# Reshaping a minibinder against a Leptolyngbya Crp/Fnr regulator

Our target, a Crp/Fnr family transcriptional regulator from Leptolyngbya, possibly a single domain of it: MMIQTILLIEDHAALRANLAEMLELEGYRVIEAEDGSSGIKLATEERPNLIVSDFELPIFDGFDVLRLLRQNLETMNIPILFLTGAVENNDRLKILKDRGEKYLSKPCSLSKVLAEIRECLS

Our starting minibinder, 64 residues long: MKVREIRLRIKKNEEITFPVRLFKENGRYSVFLRHGKEIWFFKISKKISEDDAIKIARKVIKEL

Here is the predicted structure of the unmutated complex.
């Protein structure tokens, strides 16, 4: 039985730790990154099965993460699930939708996040 | 971490209490709340007071 690995990119430490714990309880291996640039480095080094990333990241936001991951042959095929505050940034939500990228709008329920993760990994 | 409770009146003589966990980092809050059997979470991108964070959480609960 193979354990699936999720790279979690979230700048807020308490949110990141709580989400990582919940994912680990579901049987996933979780690699944590506190910013977009370290997330991209870890994606390249660890080659996770899925990247779950907050879209609203300081300095190096979700578009930067998306662009660099899709330009790199080693990471371009790793599925990404964005968590976004769509209520606060409708223009960015439209861009993600137009590009066919997967996202969930906050507020999110844990069960909805887990269901979408399973779909991305299936 | 601060644990708060949000009370909402749903009927004439009935109130429901919603536990809310607030985590503050650099003036910004992340929020976890229980609504029924579900755990919901979000992050408030603006620097706001705790009272304003609670107002946002209350609005979120009313919309769930």
């Amino acid at each position: 039985m193979m354990i699936q690995t999720i790279l979690l990119i979230e700048d807020h430490a308490a949110l990141r730790a709580n989400l990582a714990e919940m994912l680990e309880l579901e049987g996933y291996r979780v690699i944590e990154a506190e910013d977009g640039s370290s997330g991209i480095k870890l994606a390249t080094e660890e080659r996770p099965n899925l990247i779950v990333s907050d879209f609203e990241l300081p300095i190096f936001d979700g578009f930067d993460v998306l662009r660099l991951l899709r330009q790199n042959l080693e990471t371009m095929n790793i599925p990404i699930l964005f968590l976004t505050g769509a209520v606060e940034n409708n223009d960015r939500l439209k861009i993600l939708k137009d590009r066919g990228e997967k996202y969930l709008s906050k507020p999110c329920s844990l069960s909805k996040v887990l269901a979408e993760i399973r779909e991305c990994l299936s | 971490m601060k644990v708060r409770e949000i009370r909402l009146r749903i009927k004439k003589n009935e109130e429901i209490t919603f536990p809310v966990r607030l985590f503050k980092e650099n003036g910004r809050y992340s929020v976890f709340l229980r609504h029924g059997k579900e755990i919901w979470f979000f992050k408030i991108s603006k620097k706001i007071s705790e009272d304003d964070a609670i107002k946002i959480a209350r609005k979120v609960i009313k919309e769930l």

The site took in the target's helical residues from Ala13 to Met22, the loop from Lys106 to Ser109 with the helix after it, and an acidic patch around Asp11 and Asp54. The binder's fourth strand lay along that loop, with its Ile39 and Phe41 making backbone hydrogen bonds to the target's Leu110 and Cys108.

Every structure and outcome here was computed from models, and none was measured. Each trial changed the best binder so far, which we will call the reference.

## Trial 1: E25R, K43H

The binder's Glu25 touched target His12 and Ala13, hydrogen-bonding to the latter's backbone. Its Lys43 formed salt bridges with target Glu10, Asp11 and Asp54, close to the like-charged Lys106. With E25R and K43H installed, the binder was predicted to be far inferior. No reliable pose emerged, so we cannot say whether the charge reversal or the loss of lysine was responsible.

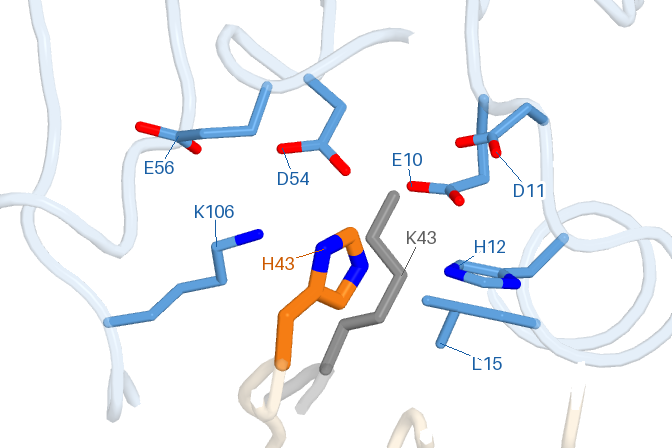
K43H near target Glu10, Asp11, Asp54 and Lys106, with the old side chain gray, the new one orange and target residues blue. Throughout, dashed lines are the polar contacts of just the one model drawn; the discussion ignores those that don't recur across predictions.

## Trial 2: S30A, K43S

The binder's Ser30 hydrogen-bonded to target His12, while its Lys43 reached into the acidic patch. S30A and K43S yielded a tighter predicted binder, which became the reference.

Ala30 still met His12, now with a backbone hydrogen bond, and Ser43 hydrogen-bonded to target Lys106. The binder's Arg28 gained a salt bridge to target Asp11. These contacts may have offset the lost lysine bridges, though neither change can be credited separately.

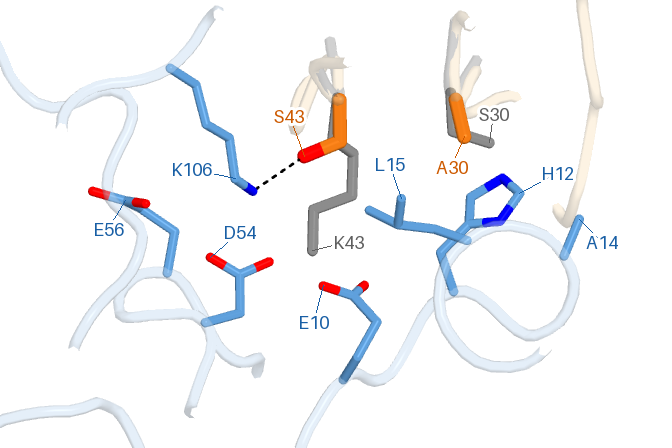
K43S and S30A among target His12, Asp54, Glu56 and Lys106.

## Trial 3: A30D, F41L

The binder's Ala30 sat against target His12, and its Phe41 nestled among target Leu15, Leu19, Leu83, Cys108, Leu110 and Val113. Variant A30D/F41L behaved as a severely compromised binder in the prediction, with no dependable placement. Leucine may have underfilled the hydrophobic pocket, or aspartate may have been unwelcome near the acidic patch.

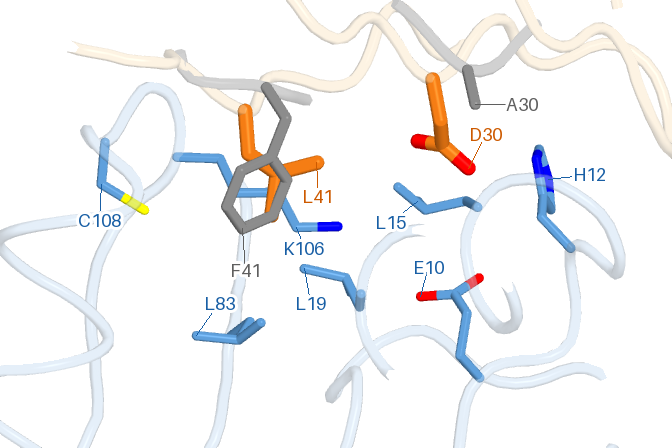
F41L and A30D with target His12, Leu15, Leu19, Leu83 and Cys108.

## Trial 4: F23K, F32W, V60I

The binder's Phe23 rested on target Ala14, its Phe32 on Leu15 and Asn18, and its Val60 on Pro107. Together, F23K, F32W and V60I sharply weakened predicted affinity.

Trp32 added a hydrogen bond to Asn18, and Lys23 and Ile60 kept the old partners, but the binder's Phe41 lost target Leu83. Perhaps the bulkier tryptophan unseated that neighboring ring.

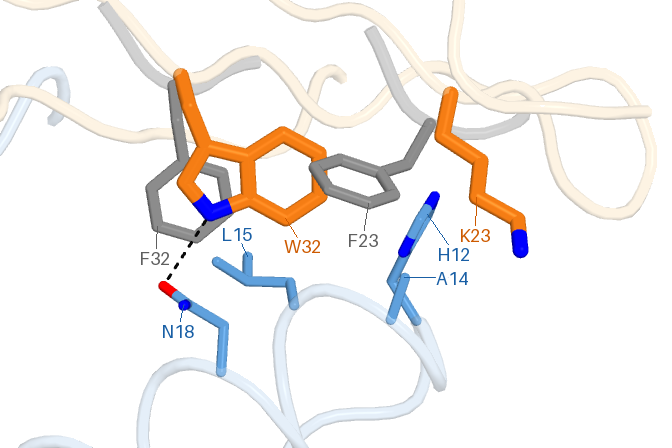
F32W and F23K beside target His12, Ala14, Leu15 and Asn18.

## Trial 5: E25R, A30P, V60I

The binder's Glu25 and Ala30 both touched target His12, and its Val60 touched Pro107. With E25R, A30P and V60I installed, the binder was expected to be much inferior, and its position was uncertain. Proline lacks the amide hydrogen that strands use for pairing, so it may have disturbed the sheet. Arg25, shared with trial 1, was also suspect.

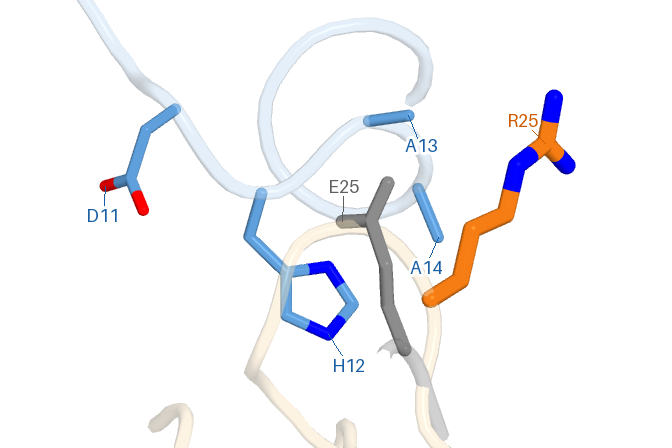
E25R laid onto the earlier design's pose, near target Asp11, His12 and Ala13.

## Trial 6: E38P, F42S

The binder's Glu38 touched target Ser109 and hydrogen-bonded to Ser111, while its Phe42 lay on Pro107. E38P and F42S gave a far looser predicted binder, without a trustworthy pose. Proline could have distorted the pairing strand, while serine offered little to replace an aromatic ring against the target's proline.

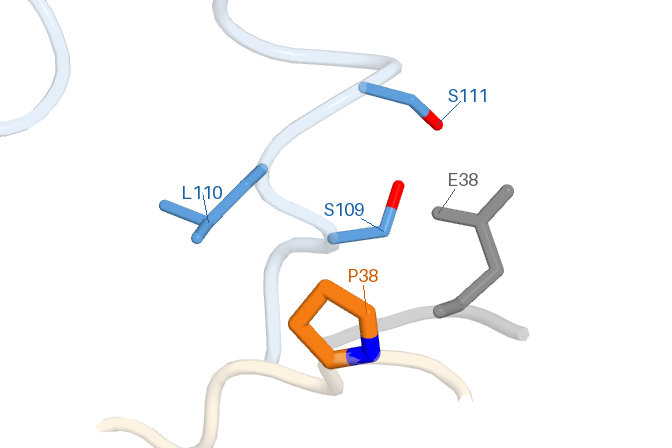
E38P laid onto the earlier design's pose, beside target Ser109, Leu110 and Ser111.

## Trial 7: E38V, F41H

The binder's Glu38 bonded to target Ser111, and its Phe41 filled the pocket around Leu15 and Leu19. Variant E38V/F41H was modelled as a badly compromised binder and found no convincing pose. Valine has no side-chain hydrogen bond to offer, and histidine, although aromatic, was probably too polar for that pocket.

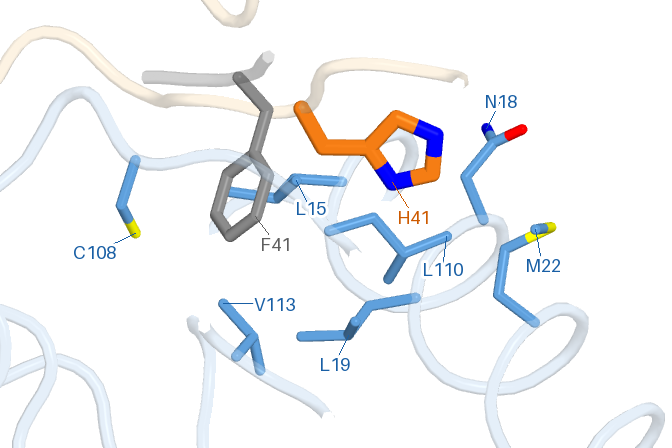
F41H among target Leu15, Leu19, Cys108, Leu110 and Val113.

## Trial 8: F23Y, W40H, S43K

The binder's Phe23 touched target Ala14, its Trp40 covered Pro107 through Ser109, and its Ser43 bonded to Lys106. F23Y, W40H and S43K left predicted affinity about where it was, and the reference stayed.

Tyr23 kept Ala14, while His40 reached only Ser109. Lys43 recovered its acidic partners, but the binder's Arg28 lost target Asp11. Gains and losses may have cancelled.

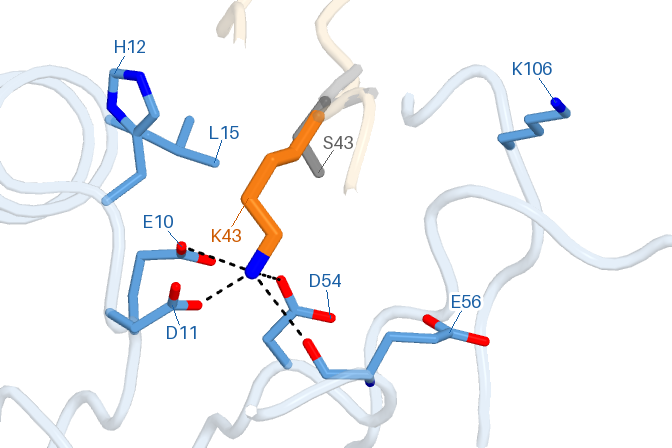
S43K facing target Glu10, Asp11, Asp54 and Lys106.

## Trial 9: M1S, N13S, S45E

The binder's Met1, Asn13 and Ser45, all in loops, had no lasting contact with the target in the reference. With M1S, N13S and S45E installed, the binder was predicted to be superior, and all three were carried forward.

Ser1 grazed target Ala14, Ser13 made no steady contact, and the binder's Phe41 picked up target Lys106. Glu45 leaned on target Glu56 near Asp54, among like charges. These contacts do not readily explain the gain.

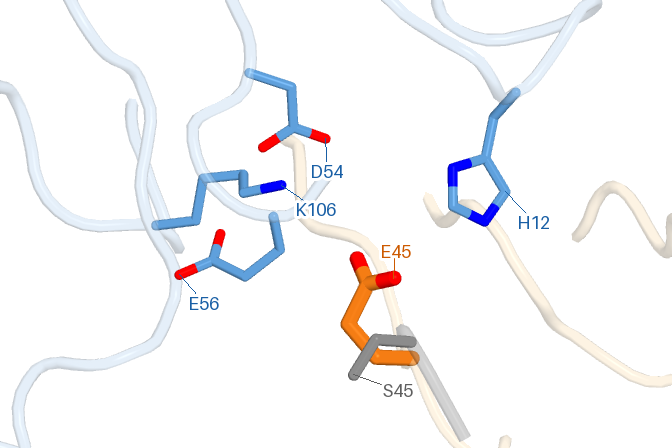
S45E near target His12, Asp54, Glu56 and Lys106.

## Trial 10: F23Y, S43K

Again the binder's Phe23 lay on target Ala14 and its Ser43 bonded to Lys106. F23Y and S43K yielded a predicted binder equivalent to the reference, and were not kept.

Tyr23 added a backbone hydrogen bond to target His12. Lys43 bridged to target Glu10, Asp11 and Asp54 but sat close to Lys106. Repulsion, and the cost of stripping water from charges, may have consumed the benefit of those bridges.

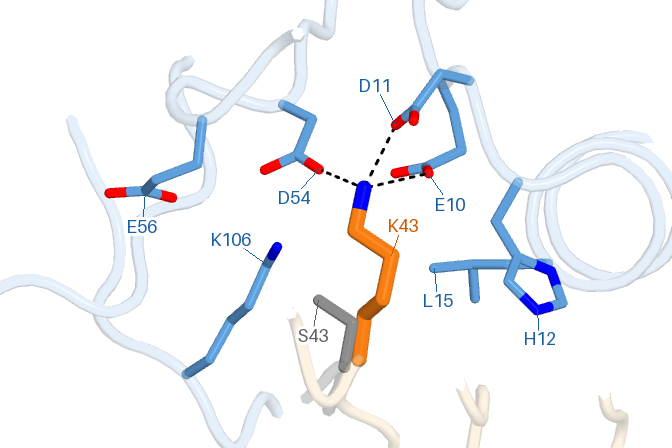
S43K between target Lys106 and the acidic Glu10, Asp11 and Asp54.

## Trial 11: E14D, E15G, F23Y

The binder's Glu14, in a loop, and Glu15, in the second strand, made no steady target contact, while its Phe23 touched target Ala14. Variant E14D/E15G/F23Y behaved as an improved binder in the model and became the reference.

Asp14 and Gly15 stayed clear of the interface, and Tyr23 simply kept Ala14. The contacts leave this unexplained, although an effect on the binder's own turn is conceivable.

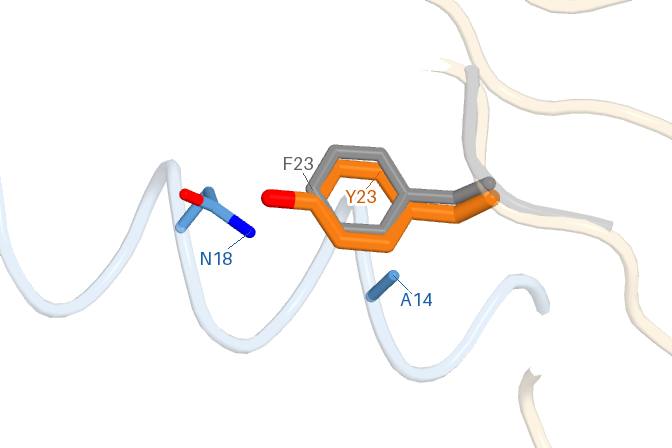
F23Y beside target Ala14 and Asn18.

## Trial 12: R28M, E38K

The binder's Arg28 paired with target Asp11 and rested on His12, and its Glu38 bonded to Ser111. R28M and E38K greatly weakened computed affinity.

Met28 only brushed His12, and Lys38 lay against target Ser109 without the hydrogen bond. Losing polar links at both ends of the interface was the likely cost.

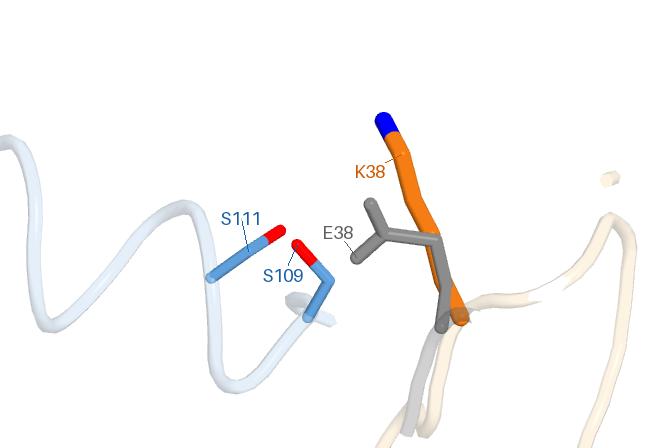
E38K next to target Ser109 and Ser111.

## Trial 13: R28N, F41L, F42V

The binder's Arg28 held target Asp11, its Phe41 occupied the hydrophobic pocket, and its Phe42 covered Pro107. With R28N, F41L and F42V installed, the predicted binder was far inferior and had no credible pose. All three side chains shrank, plausibly sacrificing both a salt bridge and central packing.

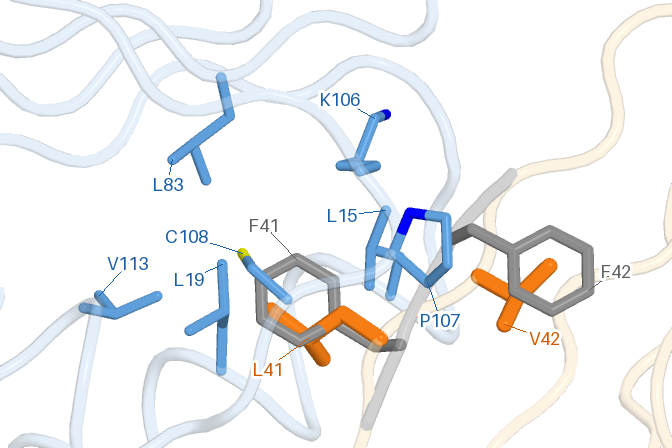
F41L and F42V with target Leu15, Leu19, Leu83, Pro107 and Cys108.

## Trial 14: Y23F, E38Y, F42M

The binder's Tyr23 touched target Ala14, its Glu38 bonded to Ser111, and its Phe42 lay on Pro107. Y23F, E38Y and F42M yielded a looser predicted binder.

Each replacement kept its partner, but Tyr38 merely leaned on Ser111. The missing hydrogen bond was the most visible difference, though the other changes may have contributed.

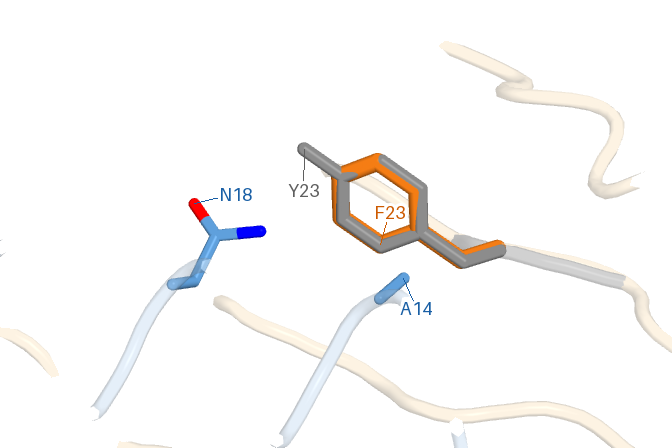
Y23F beside target Ala14 and Asn18.

## Trial 15: E25N, E38T

The binder's Glu25 bonded to the backbone of target Ala13, and its Glu38 to Ser111. Variant E25N/E38T came out as a compromised binder in the prediction.

Asn25 touched target His12 and lost Ala13, while Thr38 bonded to the backbone of Ser111. Both replacements were shorter and neutral, suggesting that reach or negative charge mattered at one or both positions.

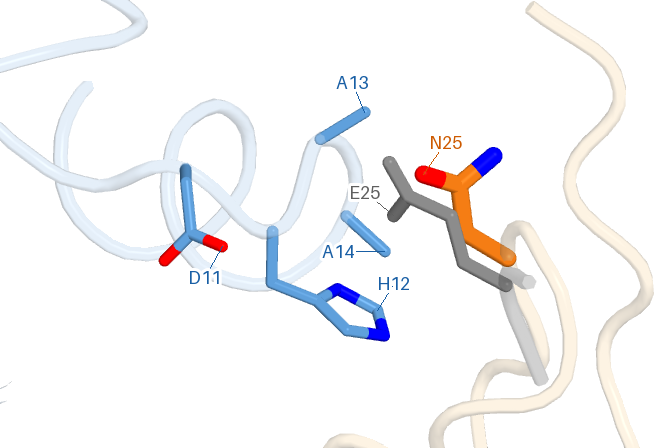
E25N near target Asp11, His12, Ala13 and Ala14.

## Trial 16: E25F, F32N, F42M

The binder's Glu25 bonded to target Ala13, its Phe32 spread over Leu15, Asn18 and Met22, and its Phe42 met Pro107. E25F, F32N and F42M lowered expected affinity by a wide margin.

Phe25 lay on target His12 and Ala13 without a hydrogen bond, Asn32 scarcely reached Asn18, and Met42 kept Pro107. Uncovering the helix's hydrophobic face probably added to the cost of the lost bond.

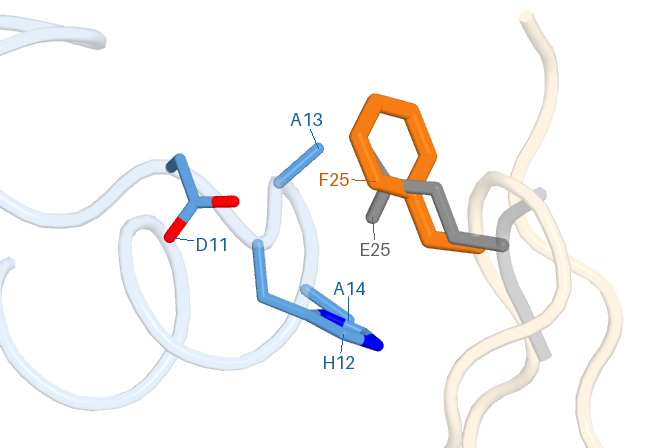
E25F near target Asp11, His12, Ala13 and Ala14.

## Trial 17: F32N, E38H

The binder's Phe32 covered target Leu15, Asn18 and Met22, and its Glu38 bonded to Ser111. With F32N and E38H installed, the binder was predicted to be far inferior, and could not be placed reliably. As in trial 16, a small polar residue seemed a poor match for leucine and methionine, but His38 may have shared the blame.

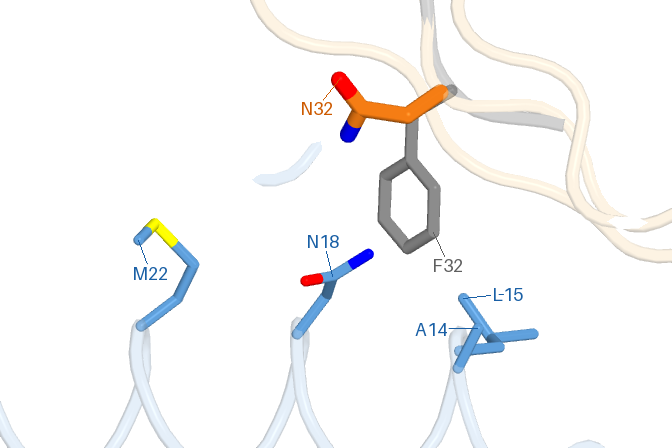
F32N facing target Ala14, Leu15, Asn18 and Met22.

## Trial 18: S43A, E45Y

The binder's Ser43 bonded to target Lys106, and its Glu45 sat against Glu56 near Asp54. S43A and E45Y produced a much looser binder in the model.

Tyr45 hydrogen-bonded to Asp54 and Lys106, which looked attractive. But Ala43 made only glancing contacts, and the binder's Phe41 lost Lys106. The serine hydroxyl may have mattered more, or tyrosine may have displaced the target's lysine.

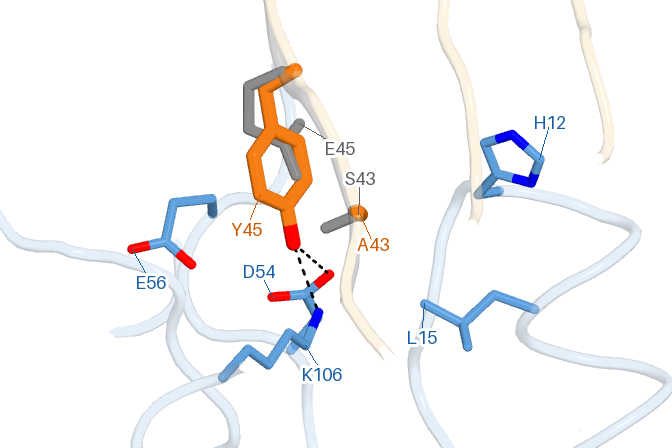
E45Y and S43A with target Asp54, Glu56 and Lys106.

## Trial 19: E25Y, E38N, F42Y

The binder's Glu25 and Glu38 bonded to target Ala13 and Ser111, and its Phe42 rested on Pro107. Variant E25Y/E38N/F42Y behaved as a heavily compromised binder in the prediction.

Tyr25 lay against target His12 and Ala13, Asn38 hardly touched Ser111, and Tyr42 extended to Lys106. The binder's Glu45 gained a salt bridge to Lys106, but this apparently could not repay the loss of both glutamates' hydrogen bonds.

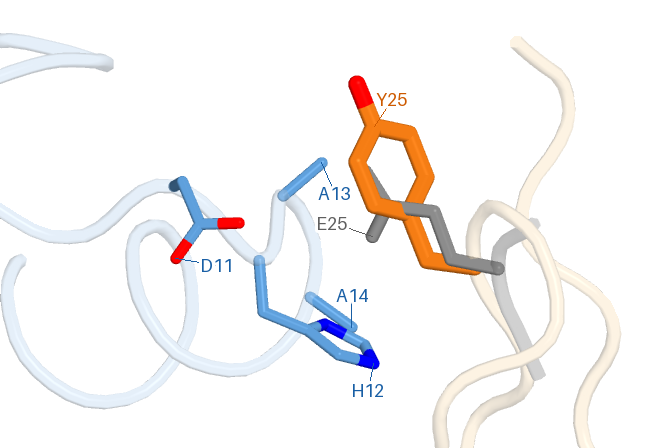
E25Y near target Asp11, His12, Ala13 and Ala14.

## The final design and what the target wants

The best design came from trial 11. It carried M1S, N13S, E14D, E15G, F23Y, S30A, K43S and S45E, and was predicted to bind far better than the start, with a confidently modelled interface.

Its sequence: SKVREIRLRIKKSDGITFPVRLYKENGRYAVFLRHGKEIWFFSIEKKISEDDAIKIARKVIKEL

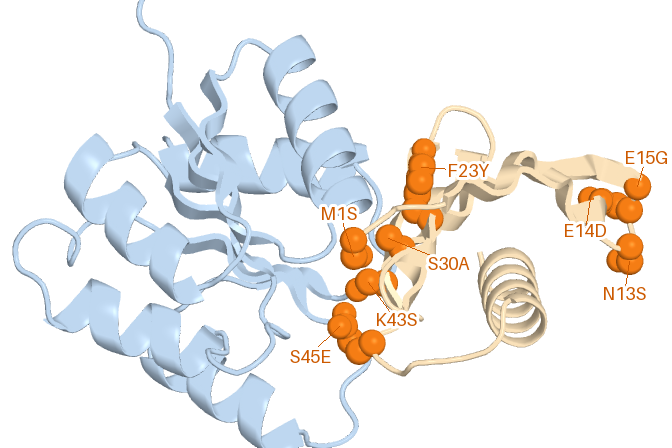
The whole final complex, with the target pale blue, the binder pale orange and side chains that differ from the start as orange spheres.

Because changes always came in groups, our lessons are inferences. The predictions favor a binder strand that pairs with the target's backbone at Cys108 and Leu110, through Phe41 and Ile39. They favor phenylalanine at binder position 41 for the hydrophobic pocket, at 32 for target Leu15 and Met22, and at 42 for Pro107. The binder's Trp40 and Val60 also covered that proline, although a variant with His40 held level.

Around this core, the predictions favor binder glutamates at 25 and 38, hydrogen-bonding to target Ala13 and Ser111, and arginine at 28 for Asp11. Binder position 23 suited an aromatic ring and position 30 a small side chain. Position 43 accepted serine or lysine, each able to make polar contacts.

They argue against prolines in the contacting strands, smaller or polar replacements for the core phenylalanines, and swapping away either of those glutamates. Extra salt bridges or hydrogen bonds were not, in themselves, enough to raise predicted affinity.